# Side-chain requirements of an antibody Fv designed against the TP_0326 POTRA domain

The target was a POTRA domain of TP_0326, a putative outer membrane protein assembly factor from Treponema pallidum. The site comprised a helical face, where acidic residues lay among tyrosines and leucines, and an adjacent strand.

Target sequence: KPISAISFEGLEYIARGQLDTIFSQYKGQKWTYELYLEILQKVYDLEYFSEVSPKAVPTDPEYQYVMLQFTVKER

Starting Fv sequences: VH: EVQLQESGAELVRPGTSVKMSCKAAGYTLKSILFGWVKQRPGHGLEWIGDILLGNVYINYNEKFKGKATLTADTSSSTAYMQLSSLTSEDSALYYCARLLAINLELSVYWGQGTLVTVSA VL: DIVMTQSPASLSASVGETVTITCRASENIDEFVTWYQQKQGKSPQLLVYNADSLAEGVPSRFSGSGSGTQFSLKINSLQPEDFGSYYCQHIDEDPHTFGTGTKLEIK

A model of the two together, with the target as the first chain:
Amino acid sequence: KPISAISFEGLEYIARGQLDTIFSQYKGQKWTYELYLEILQKVYDLEYFSEVSPKAVPTDPEYQYVMLQFTVKER
Amino acid sequence: EVQLQESGAELVRPGTSVKMSCKAAGYTLKSILFGWVKQRPGHGLEWIGDILLGNVYINYNEKFKGKATLTADTSSSTAYMQLSSLTSEDSALYYCARLLAINLELSVYWGQGTLVTVSA
Amino acid sequence: DIVMTQSPASLSASVGETVTITCRASENIDEFVTWYQQKQGKSPQLLVYNADSLAEGVPSRFSGSGSGTQFSLKINSLQPEDFGSYYCQHIDEDPHTFGTGTKLEIK
Repeated sequence: KPISAISFEGLEYIARGQLDTIFSQYKGQKWTYELYLEILQKVYDLEYFSEVSPKAVPTDPEYQYVMLQFTVKER
Repeated sequence: EVQLQESGAELVRPGTSVKMSCKAAGYTLKSILFGWVKQRPGHGLEWIGDILLGNVYINYNEKFKGKATLTADTSSSTAYMQLSSLTSEDSALYYCARLLAINLELSVYWGQGTLVTVSA
Repeated sequence: DIVMTQSPASLSASVGETVTITCRASENIDEFVTWYQQKQGKSPQLLVYNADSLAEGVPSRFSGSGSGTQFSLKINSLQPEDFGSYYCQHIDEDPHTFGTGTKLEIK
């Protein structure tokens, strides 16, 4: 199943476009645990957030795509 | 390379708590995802939970909520697990592990294990 | 909760034989299976991730396969160092579940 989107909820001061630029490279890639883990590592390494809650959300009733949604709190 | 050093064996009484540690040795990366695993004879391996250094992400196995509390200290690159209200069922070998993905290759590095013996 | 059931629970084999260990998931988990080897008295070691990808340093006599609910670990031409316990694990962004384990013993 490919990733359709990576989204961030809870942004206050950090520009959504900045994150889109960083994470656009992952769109369309096959959803695997190692891909998920690599994305989580990159989110953490930005050092923008004091809390990060990831959730993989199917975007269609047939589970053909996955959206990775991060609920965050900024530092 | 990256090595995990777990704290030493614990002999403890029922009803008490124990706190064990897992230190990532070396001058390592910003992100360290620690996983914790329980192993008892006859029960195989059980995943307890995982935590990112800095406490920004914690994921528990529902079975271990209320039993295990995961924390991590960024300054020392150390993860901690506290087990509360100990019973004989908590006597086990507890491993920490580091999960890492680089270029879509998964690596898992394991500590040597911390033996906890709960003596009635 | 996803249940991972391995078979056989134990297996005796001779050096040079080929063995297959299976893992069944209680529901579809796509390819989200890892396999670990644990030698007597040692920490587990990753063998396979994503059902069929060999971890770095793992000999090519090991192979994984499967998708959905049925998964296998095959060991060709067993070597003395291959005896020990083998675990499958469902691993994704949610909490993980290990299989029941398979002990591989020398015949």

All structures and outcomes were computed, and none of the antibodies was made or assayed. Antibody residues carry the prefix HC (heavy chain) or LC (light chain), unprefixed residues belong to the target, and numbering is sequential along each chain. Each round was compared with the parent, the best design up to that point.

## 1. HC p.Leu100Gln + HC p.Leu104Ile

The CDR-H3 pair HC p.Leu100Gln + HC p.Leu104Ile was inferior by the score and was discarded. HC Gln100, like leucine, only grazed Leu37 and Gln41, and HC Ile104 retained the packing on Glu34 and Leu35 and the backbone hydrogen bond to Glu38. The cost may have arisen elsewhere: although LC Phe32 gained contacts, HC Ser31 lost its Gln41 packing and backbone bond to Asp45, and HC Val56 left Tyr44.

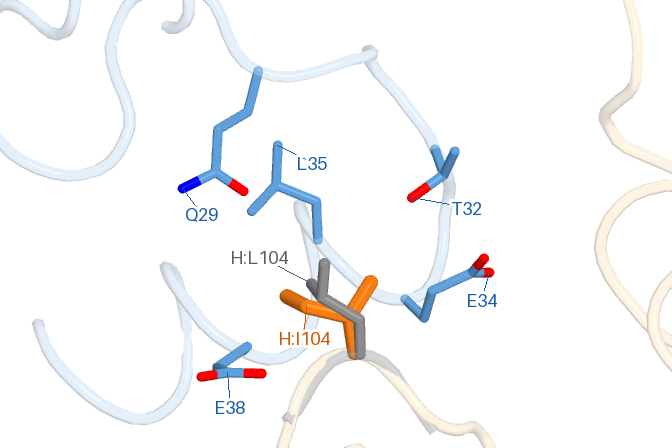
HC p.Leu104Ile beside Glu34, Leu35 and Glu38, with the old side chain gray, the new one orange and target residues blue. In every panel, a dashed line is a polar contact in that particular model; the description keeps to bonds found in a majority of the models.

## 2. HC p.Ser31Asp + HC p.Leu53Thr + LC p.Ile91Met

By the score, HC p.Ser31Asp + HC p.Leu53Thr + LC p.Ile91Met was inferior, so the parent stood. In CDR-H1, HC Ser31 had hydrogen-bonded to Asp45; aspartate bonded to Gln41 but placed a negative charge beside Asp45, a plausible source of repulsion. HC Thr53 added a hydrogen bond to Tyr44 and LC Met91 stayed on Tyr33, while LC Glu93 lost Tyr36 and Ala56.

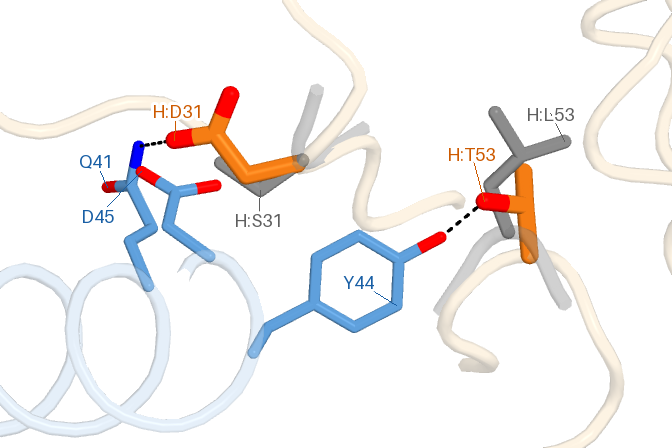
HC p.Ser31Asp and HC p.Leu53Thr with Gln41, Tyr44 and Asp45.

## 3. HC p.Ser31Gly + HC p.Leu104His

HC p.Ser31Gly + HC p.Leu104His proved inferior by the score and was dropped. Lacking a side chain, HC Gly31 scarcely reached Gln41, Tyr44 or Asp45. HC His104 gained a hydrogen bond to Glu38 but gave up leucine's packing on Glu34 and Leu35. Reduced packing at either position could have been responsible.

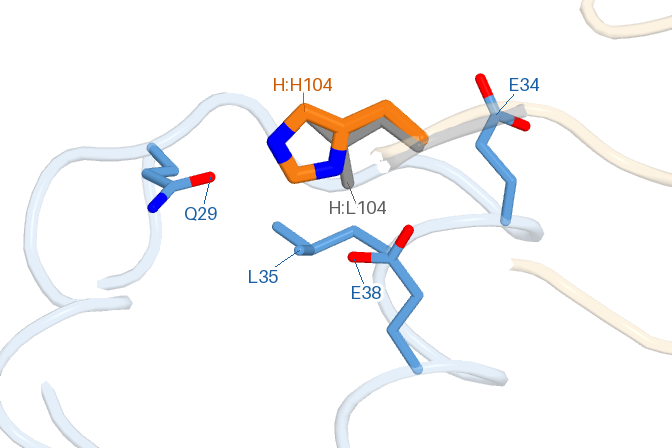
HC p.Leu104His near Glu34, Leu35 and Glu38.

## 4. HC p.Leu99Phe

The single mutation HC p.Leu99Phe was superior by the score and was carried forward. Leucine at this CDR-H3 position had packed on Tyr33, whereas phenylalanine only brushed Tyr33, Leu37 and Gln41. Its own contacts therefore did not explain the gain. LC Phe32 newly packed on Thr32 and Tyr33, suggesting an indirect effect, although the same contacts had appeared in the inferior variant of round 1.

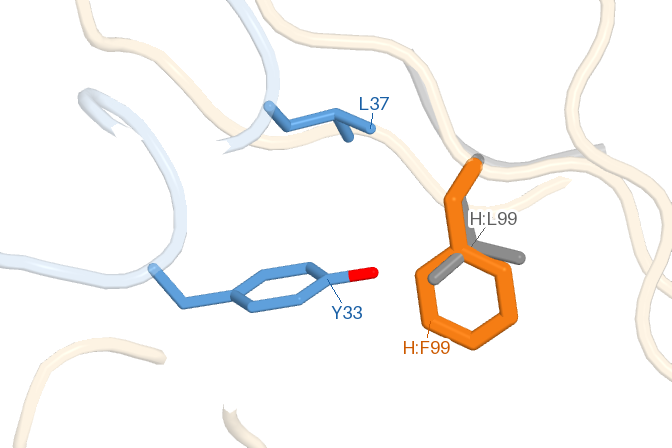
HC p.Leu99Phe with Tyr33 and Leu37.

## 5. HC p.Leu53Pro + LC p.Pro95Gln

Combining HC p.Leu53Pro + LC p.Pro95Gln gave a design superior by the score, which became the parent. HC Pro53 preserved the backbone hydrogen bond to Tyr44, and nearby HC Tyr57 gained a hydrogen bond to Tyr36 and packing on Leu40. Proline may have steadied CDR-H2. LC position 95, in CDR-L3, had no stable target contact before or after, but its contribution could not be excluded.

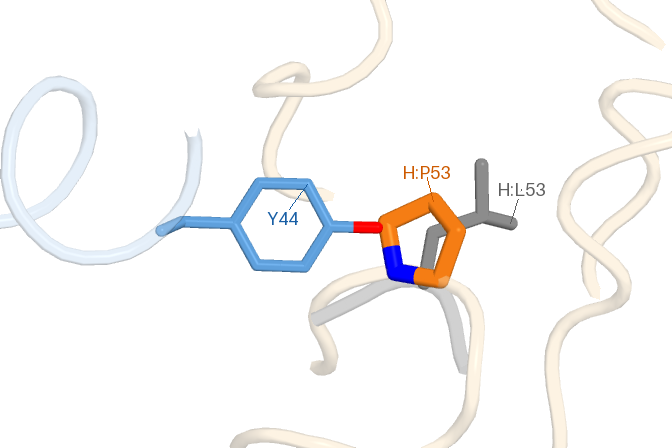
HC p.Leu53Pro next to Tyr44.

## 6. HC p.Tyr57Gly + HC p.Leu106Met + LC p.Glu31Gln

HC p.Tyr57Gly + HC p.Leu106Met + LC p.Glu31Gln was comparable to the parent by the score and was not adopted. Removing the HC Tyr57 ring sacrificed contacts with Tyr36, Leu40 and Pro54. HC Met106 still lay against Tyr33, and LC Gln31 replaced a salt bridge to Lys30 with a hydrogen bond. New contacts, including HC Pro53 on Tyr44 and HC Phe99 on Leu37, may have offset the losses.

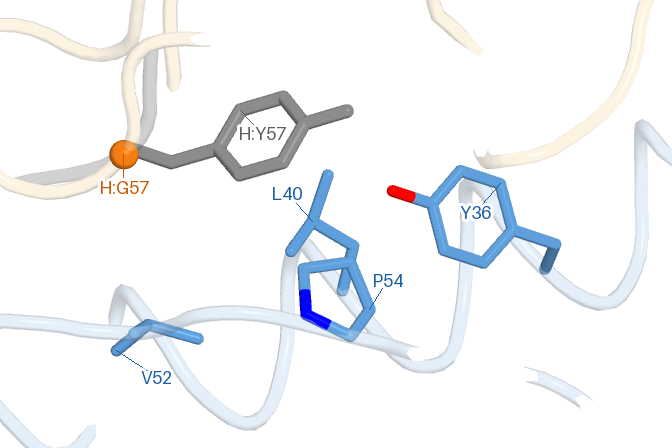
HC p.Tyr57Gly with Tyr36, Leu40, Val52 and Pro54.

## 7. HC p.Phe99Leu + HC p.Leu104Phe

With HC p.Phe99Leu + HC p.Leu104Phe, the design was about level by the score, and the parent remained. The restored HC Leu99 packed on Tyr33 again. HC Phe104 kept the backbone bond to Glu38 and packed on Tyr26, Leu35 and Glu38, leaving Glu34. The ring may have compensated for reversing round 4, but the two effects were not separated.

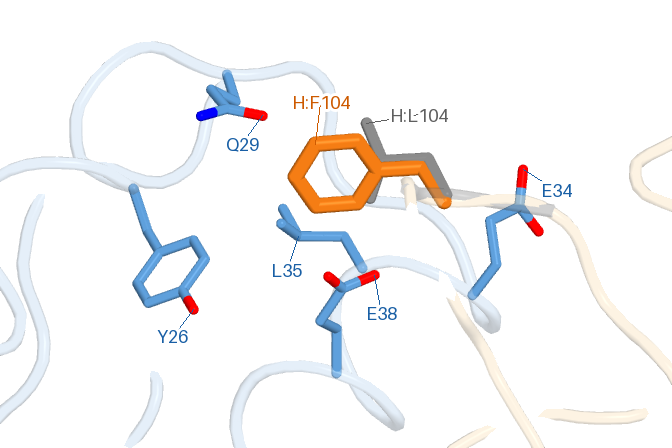
HC p.Leu104Phe among Tyr26, Glu34, Leu35 and Glu38.

## 8. HC p.Ala101Arg

HC p.Ala101Arg was roughly equivalent by the score and was not kept. Arginine formed a salt bridge with Glu38, as suited this acidic helix, but lost alanine's packing on Leu37 and backbone bond to Gln41. The backbone bond from HC Asn103 to Glu38 also disappeared, so the charge pair apparently only balanced what it displaced.

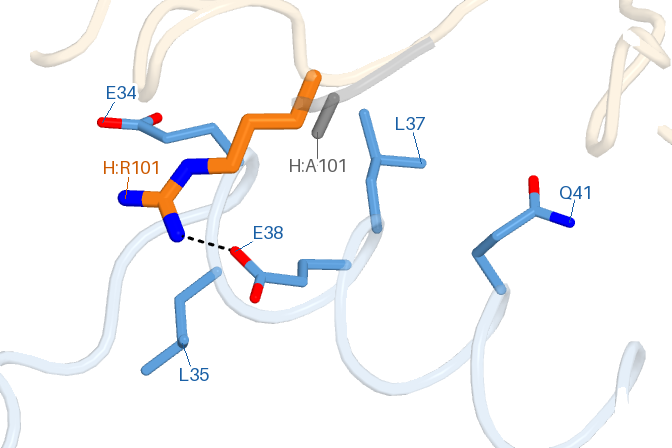
HC p.Ala101Arg with Glu34, Leu37, Glu38 and Gln41.

## 9. HC p.Ile102Asn + HC p.Asn103Tyr

The adjacent mutations HC p.Ile102Asn + HC p.Asn103Tyr were far inferior by the score and were rejected. HC Asn102 lost isoleucine's marginal contact with Glu38, and HC Tyr103 no longer made the backbone bond to it. HC Ala101, HC Leu104 and HC Leu106 lost contacts with Gln41, Glu34 and Tyr33, respectively, suggesting that much of CDR-H3 had been unsettled.

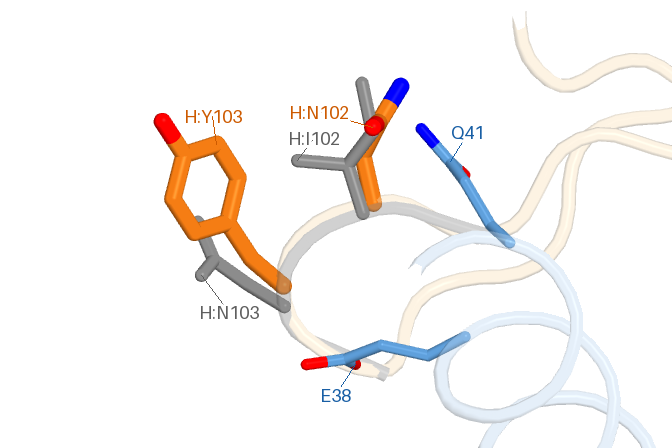
HC p.Ile102Asn and HC p.Asn103Tyr with Glu38 and Gln41.

## 10. HC p.Ser31Phe + HC p.Asn103Gly + LC p.Ile91Leu

HC p.Ser31Phe + HC p.Asn103Gly + LC p.Ile91Leu was superior by the score, and all three mutations entered the parent. HC Phe31 extended serine's packing on Gln41 and Tyr44 to Leu40, plausibly burying more nonpolar surface. HC Gly103 maintained the backbone bond to Glu38, and LC Leu91 remained on Tyr33. The gain came although HC Tyr57 lost Tyr36 and Leu40 and HC Ala101 lost its bond to Gln41; it could not be assigned to one mutation.

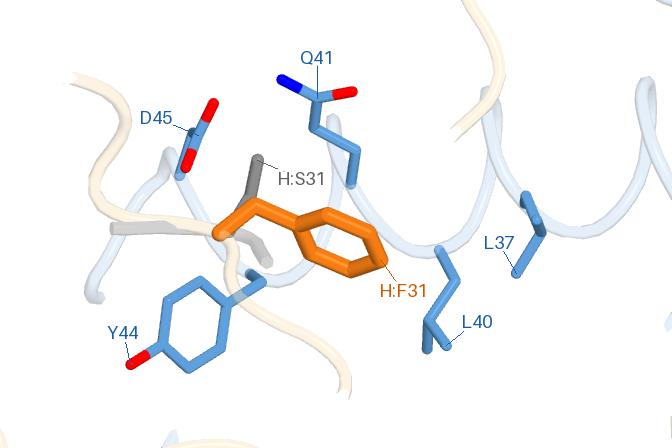
HC p.Ser31Phe beside Leu40, Gln41 and Tyr44.

## 11. HC p.Leu52Gly + HC p.Pro53Ala + HC p.Leu106Pro

By the score, HC p.Leu52Gly + HC p.Pro53Ala + HC p.Leu106Pro was far inferior, and it was set aside. The Fv adopted a different pose. HC Leu52 had packed on Leu40 and Tyr44, and HC Pro53 had bonded to Tyr44, but neither replacement held a steady contact. HC Pro106 merely skimmed Tyr33. Weakening the nonpolar contacts of two loops together probably allowed the shift.

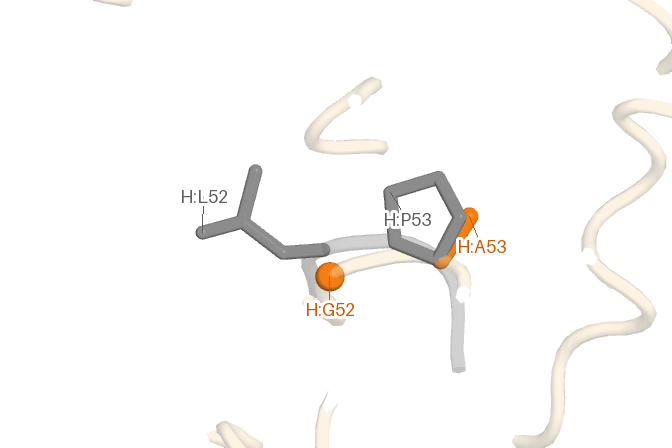
HC p.Leu52Gly and HC p.Pro53Ala, with the parent laid onto the new pose and no target residue close enough to draw.

## 12. HC p.Ala101Pro + HC p.Ile102Glu

The pair HC p.Ala101Pro + HC p.Ile102Glu was inferior by the score, leaving the parent unchanged. HC Pro101 packed on Leu37 and Glu38 instead of Glu34 and Leu37, and HC Glu102 found no stable partner. HC Gly103 lost its bond to Glu38, and HC Leu104 left Glu34. Proline may have distorted the loop, or the acidic helix may have repelled glutamate.

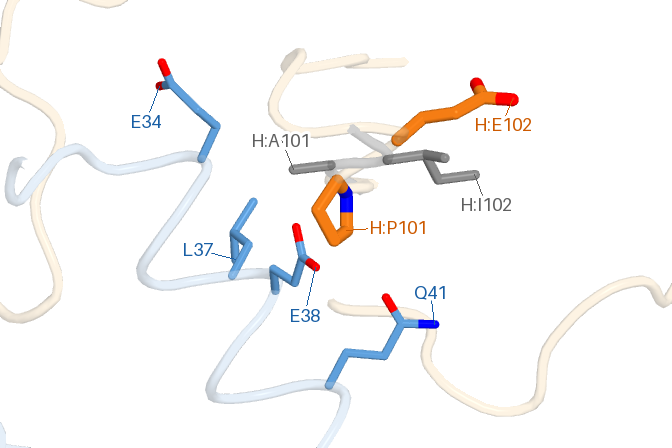
HC p.Ala101Pro and HC p.Ile102Glu with Glu34, Leu37 and Glu38.

## 13. HC p.Phe31Met + HC p.Leu106Pro + LC p.Phe32Trp

HC p.Phe31Met + HC p.Leu106Pro + LC p.Phe32Trp emerged as far inferior by the score and was discarded. The variant could not be placed reliably on the target, so its contacts offered no explanation. In the parent, HC Phe31 had covered the Leu40 and Tyr44 patch, while HC Leu106 and LC Phe32 met Tyr33. HC Pro106, shared with round 11, was a suspect but was never examined alone.

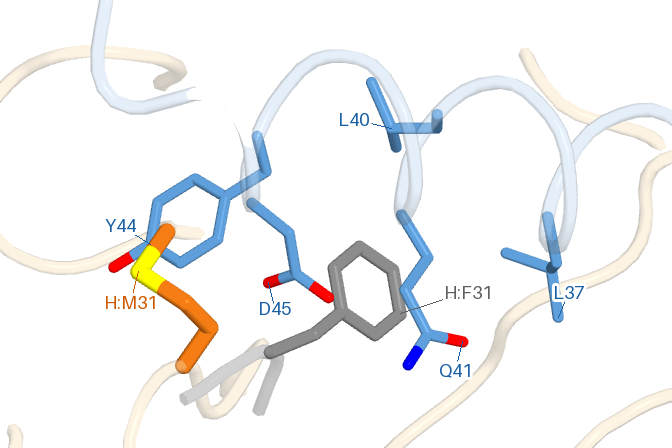
HC p.Phe31Met laid onto the parent's pose, near Leu40, Gln41 and Tyr44.

## 14. LC p.Phe32Met

LC p.Phe32Met was on a par with the parent by the score and was not retained. Methionine reproduced the packing of this CDR-L1 residue on Trp31, Thr32 and Tyr33, suggesting that nonpolar bulk sufficed without a ring. Added contacts, including a salt bridge from LC Glu31 to Lys30, brought no evident benefit.

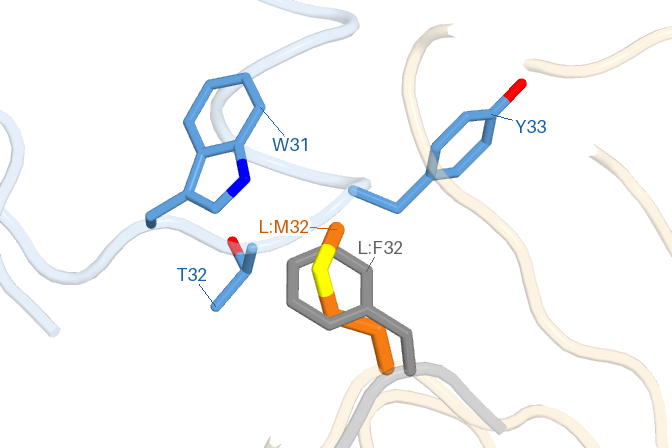
LC p.Phe32Met against Trp31, Thr32 and Tyr33.

## 15. HC p.Pro53His + LC p.Glu93Pro

The variant HC p.Pro53His + LC p.Glu93Pro was inferior by the score and was dropped. HC His53 kept the backbone bond to Tyr44, while LC Pro93 stayed on Tyr36 and exchanged Ala56 for Trp31. HC Lys30 gained a backbone bond to Tyr44 but ceased packing on Glu47, and HC Val56 left Ser50. Losing proline's restraint on CDR-H2 was one possible cause.

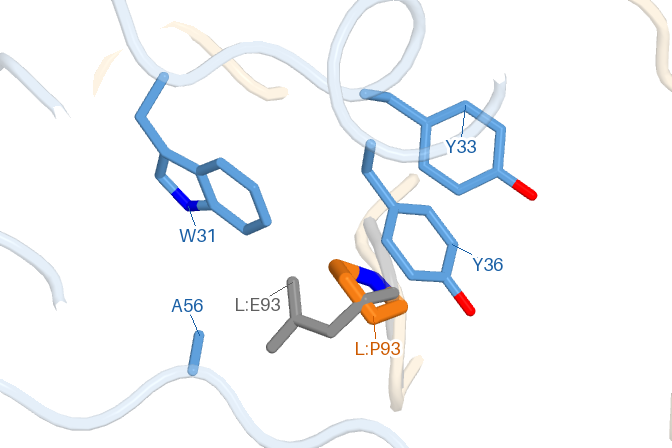
LC p.Glu93Pro with Trp31, Tyr36 and Ala56.

## The final design

The best design came from round 10 and was far superior to the start by the score, with a confidently predicted interface. It carried HC p.Ser31Phe + HC p.Leu53Pro + HC p.Leu99Phe + HC p.Asn103Gly + LC p.Ile91Leu + LC p.Pro95Gln.

Final Fv sequences: VH: EVQLQESGAELVRPGTSVKMSCKAAGYTLKFILFGWVKQRPGHGLEWIGDILPGNVYINYNEKFKGKATLTADTSSSTAYMQLSSLTSEDSALYYCARFLAIGLELSVYWGQGTLVTVSA VL: DIVMTQSPASLSASVGETVTITCRASENIDEFVTWYQQKQGKSPQLLVYNADSLAEGVPSRFSGSGSGTQFSLKINSLQPEDFGSYYCQHLDEDQHTFGTGTKLEIK

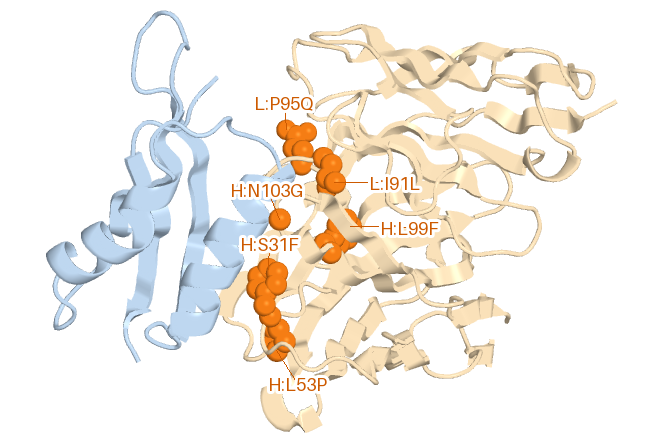
The final complex, with the target pale blue, the Fv pale orange and side chains differing from the start as orange spheres.

## What the predictions favored

The predictions favored nonpolar coverage of two patches. Leu40 and Tyr44 were covered by aromatic HC Phe31 and aliphatic HC Leu52, and Tyr33 by HC Leu106, LC Leu91 and LC Phe32, the last replaceable by methionine. HC Phe99 was the only individually isolated improvement, despite little direct contact.

The favored polar contacts came largely from the backbone: HC Pro53 to Tyr44, HC Val56 to Val52, and HC Gly103 and HC Leu104 to Glu38. Glycine or asparagine suited HC position 103, and leucine or phenylalanine HC position 104. Salt bridges joined HC Lys30 to Glu47 and LC Asp30 to Lys1, but adding one to Glu38 gave no net gain.

The changes to avoid were inferred from combined mutations and remained tentative. The predictions disfavored acidic residues at HC positions 31 and 102, near the target's carboxylates; glycine at HC positions 31 and 52, where side chains supplied packing; tyrosine at HC position 103; and proline at HC positions 101 and 106, where CDR-H3 lay against the helix.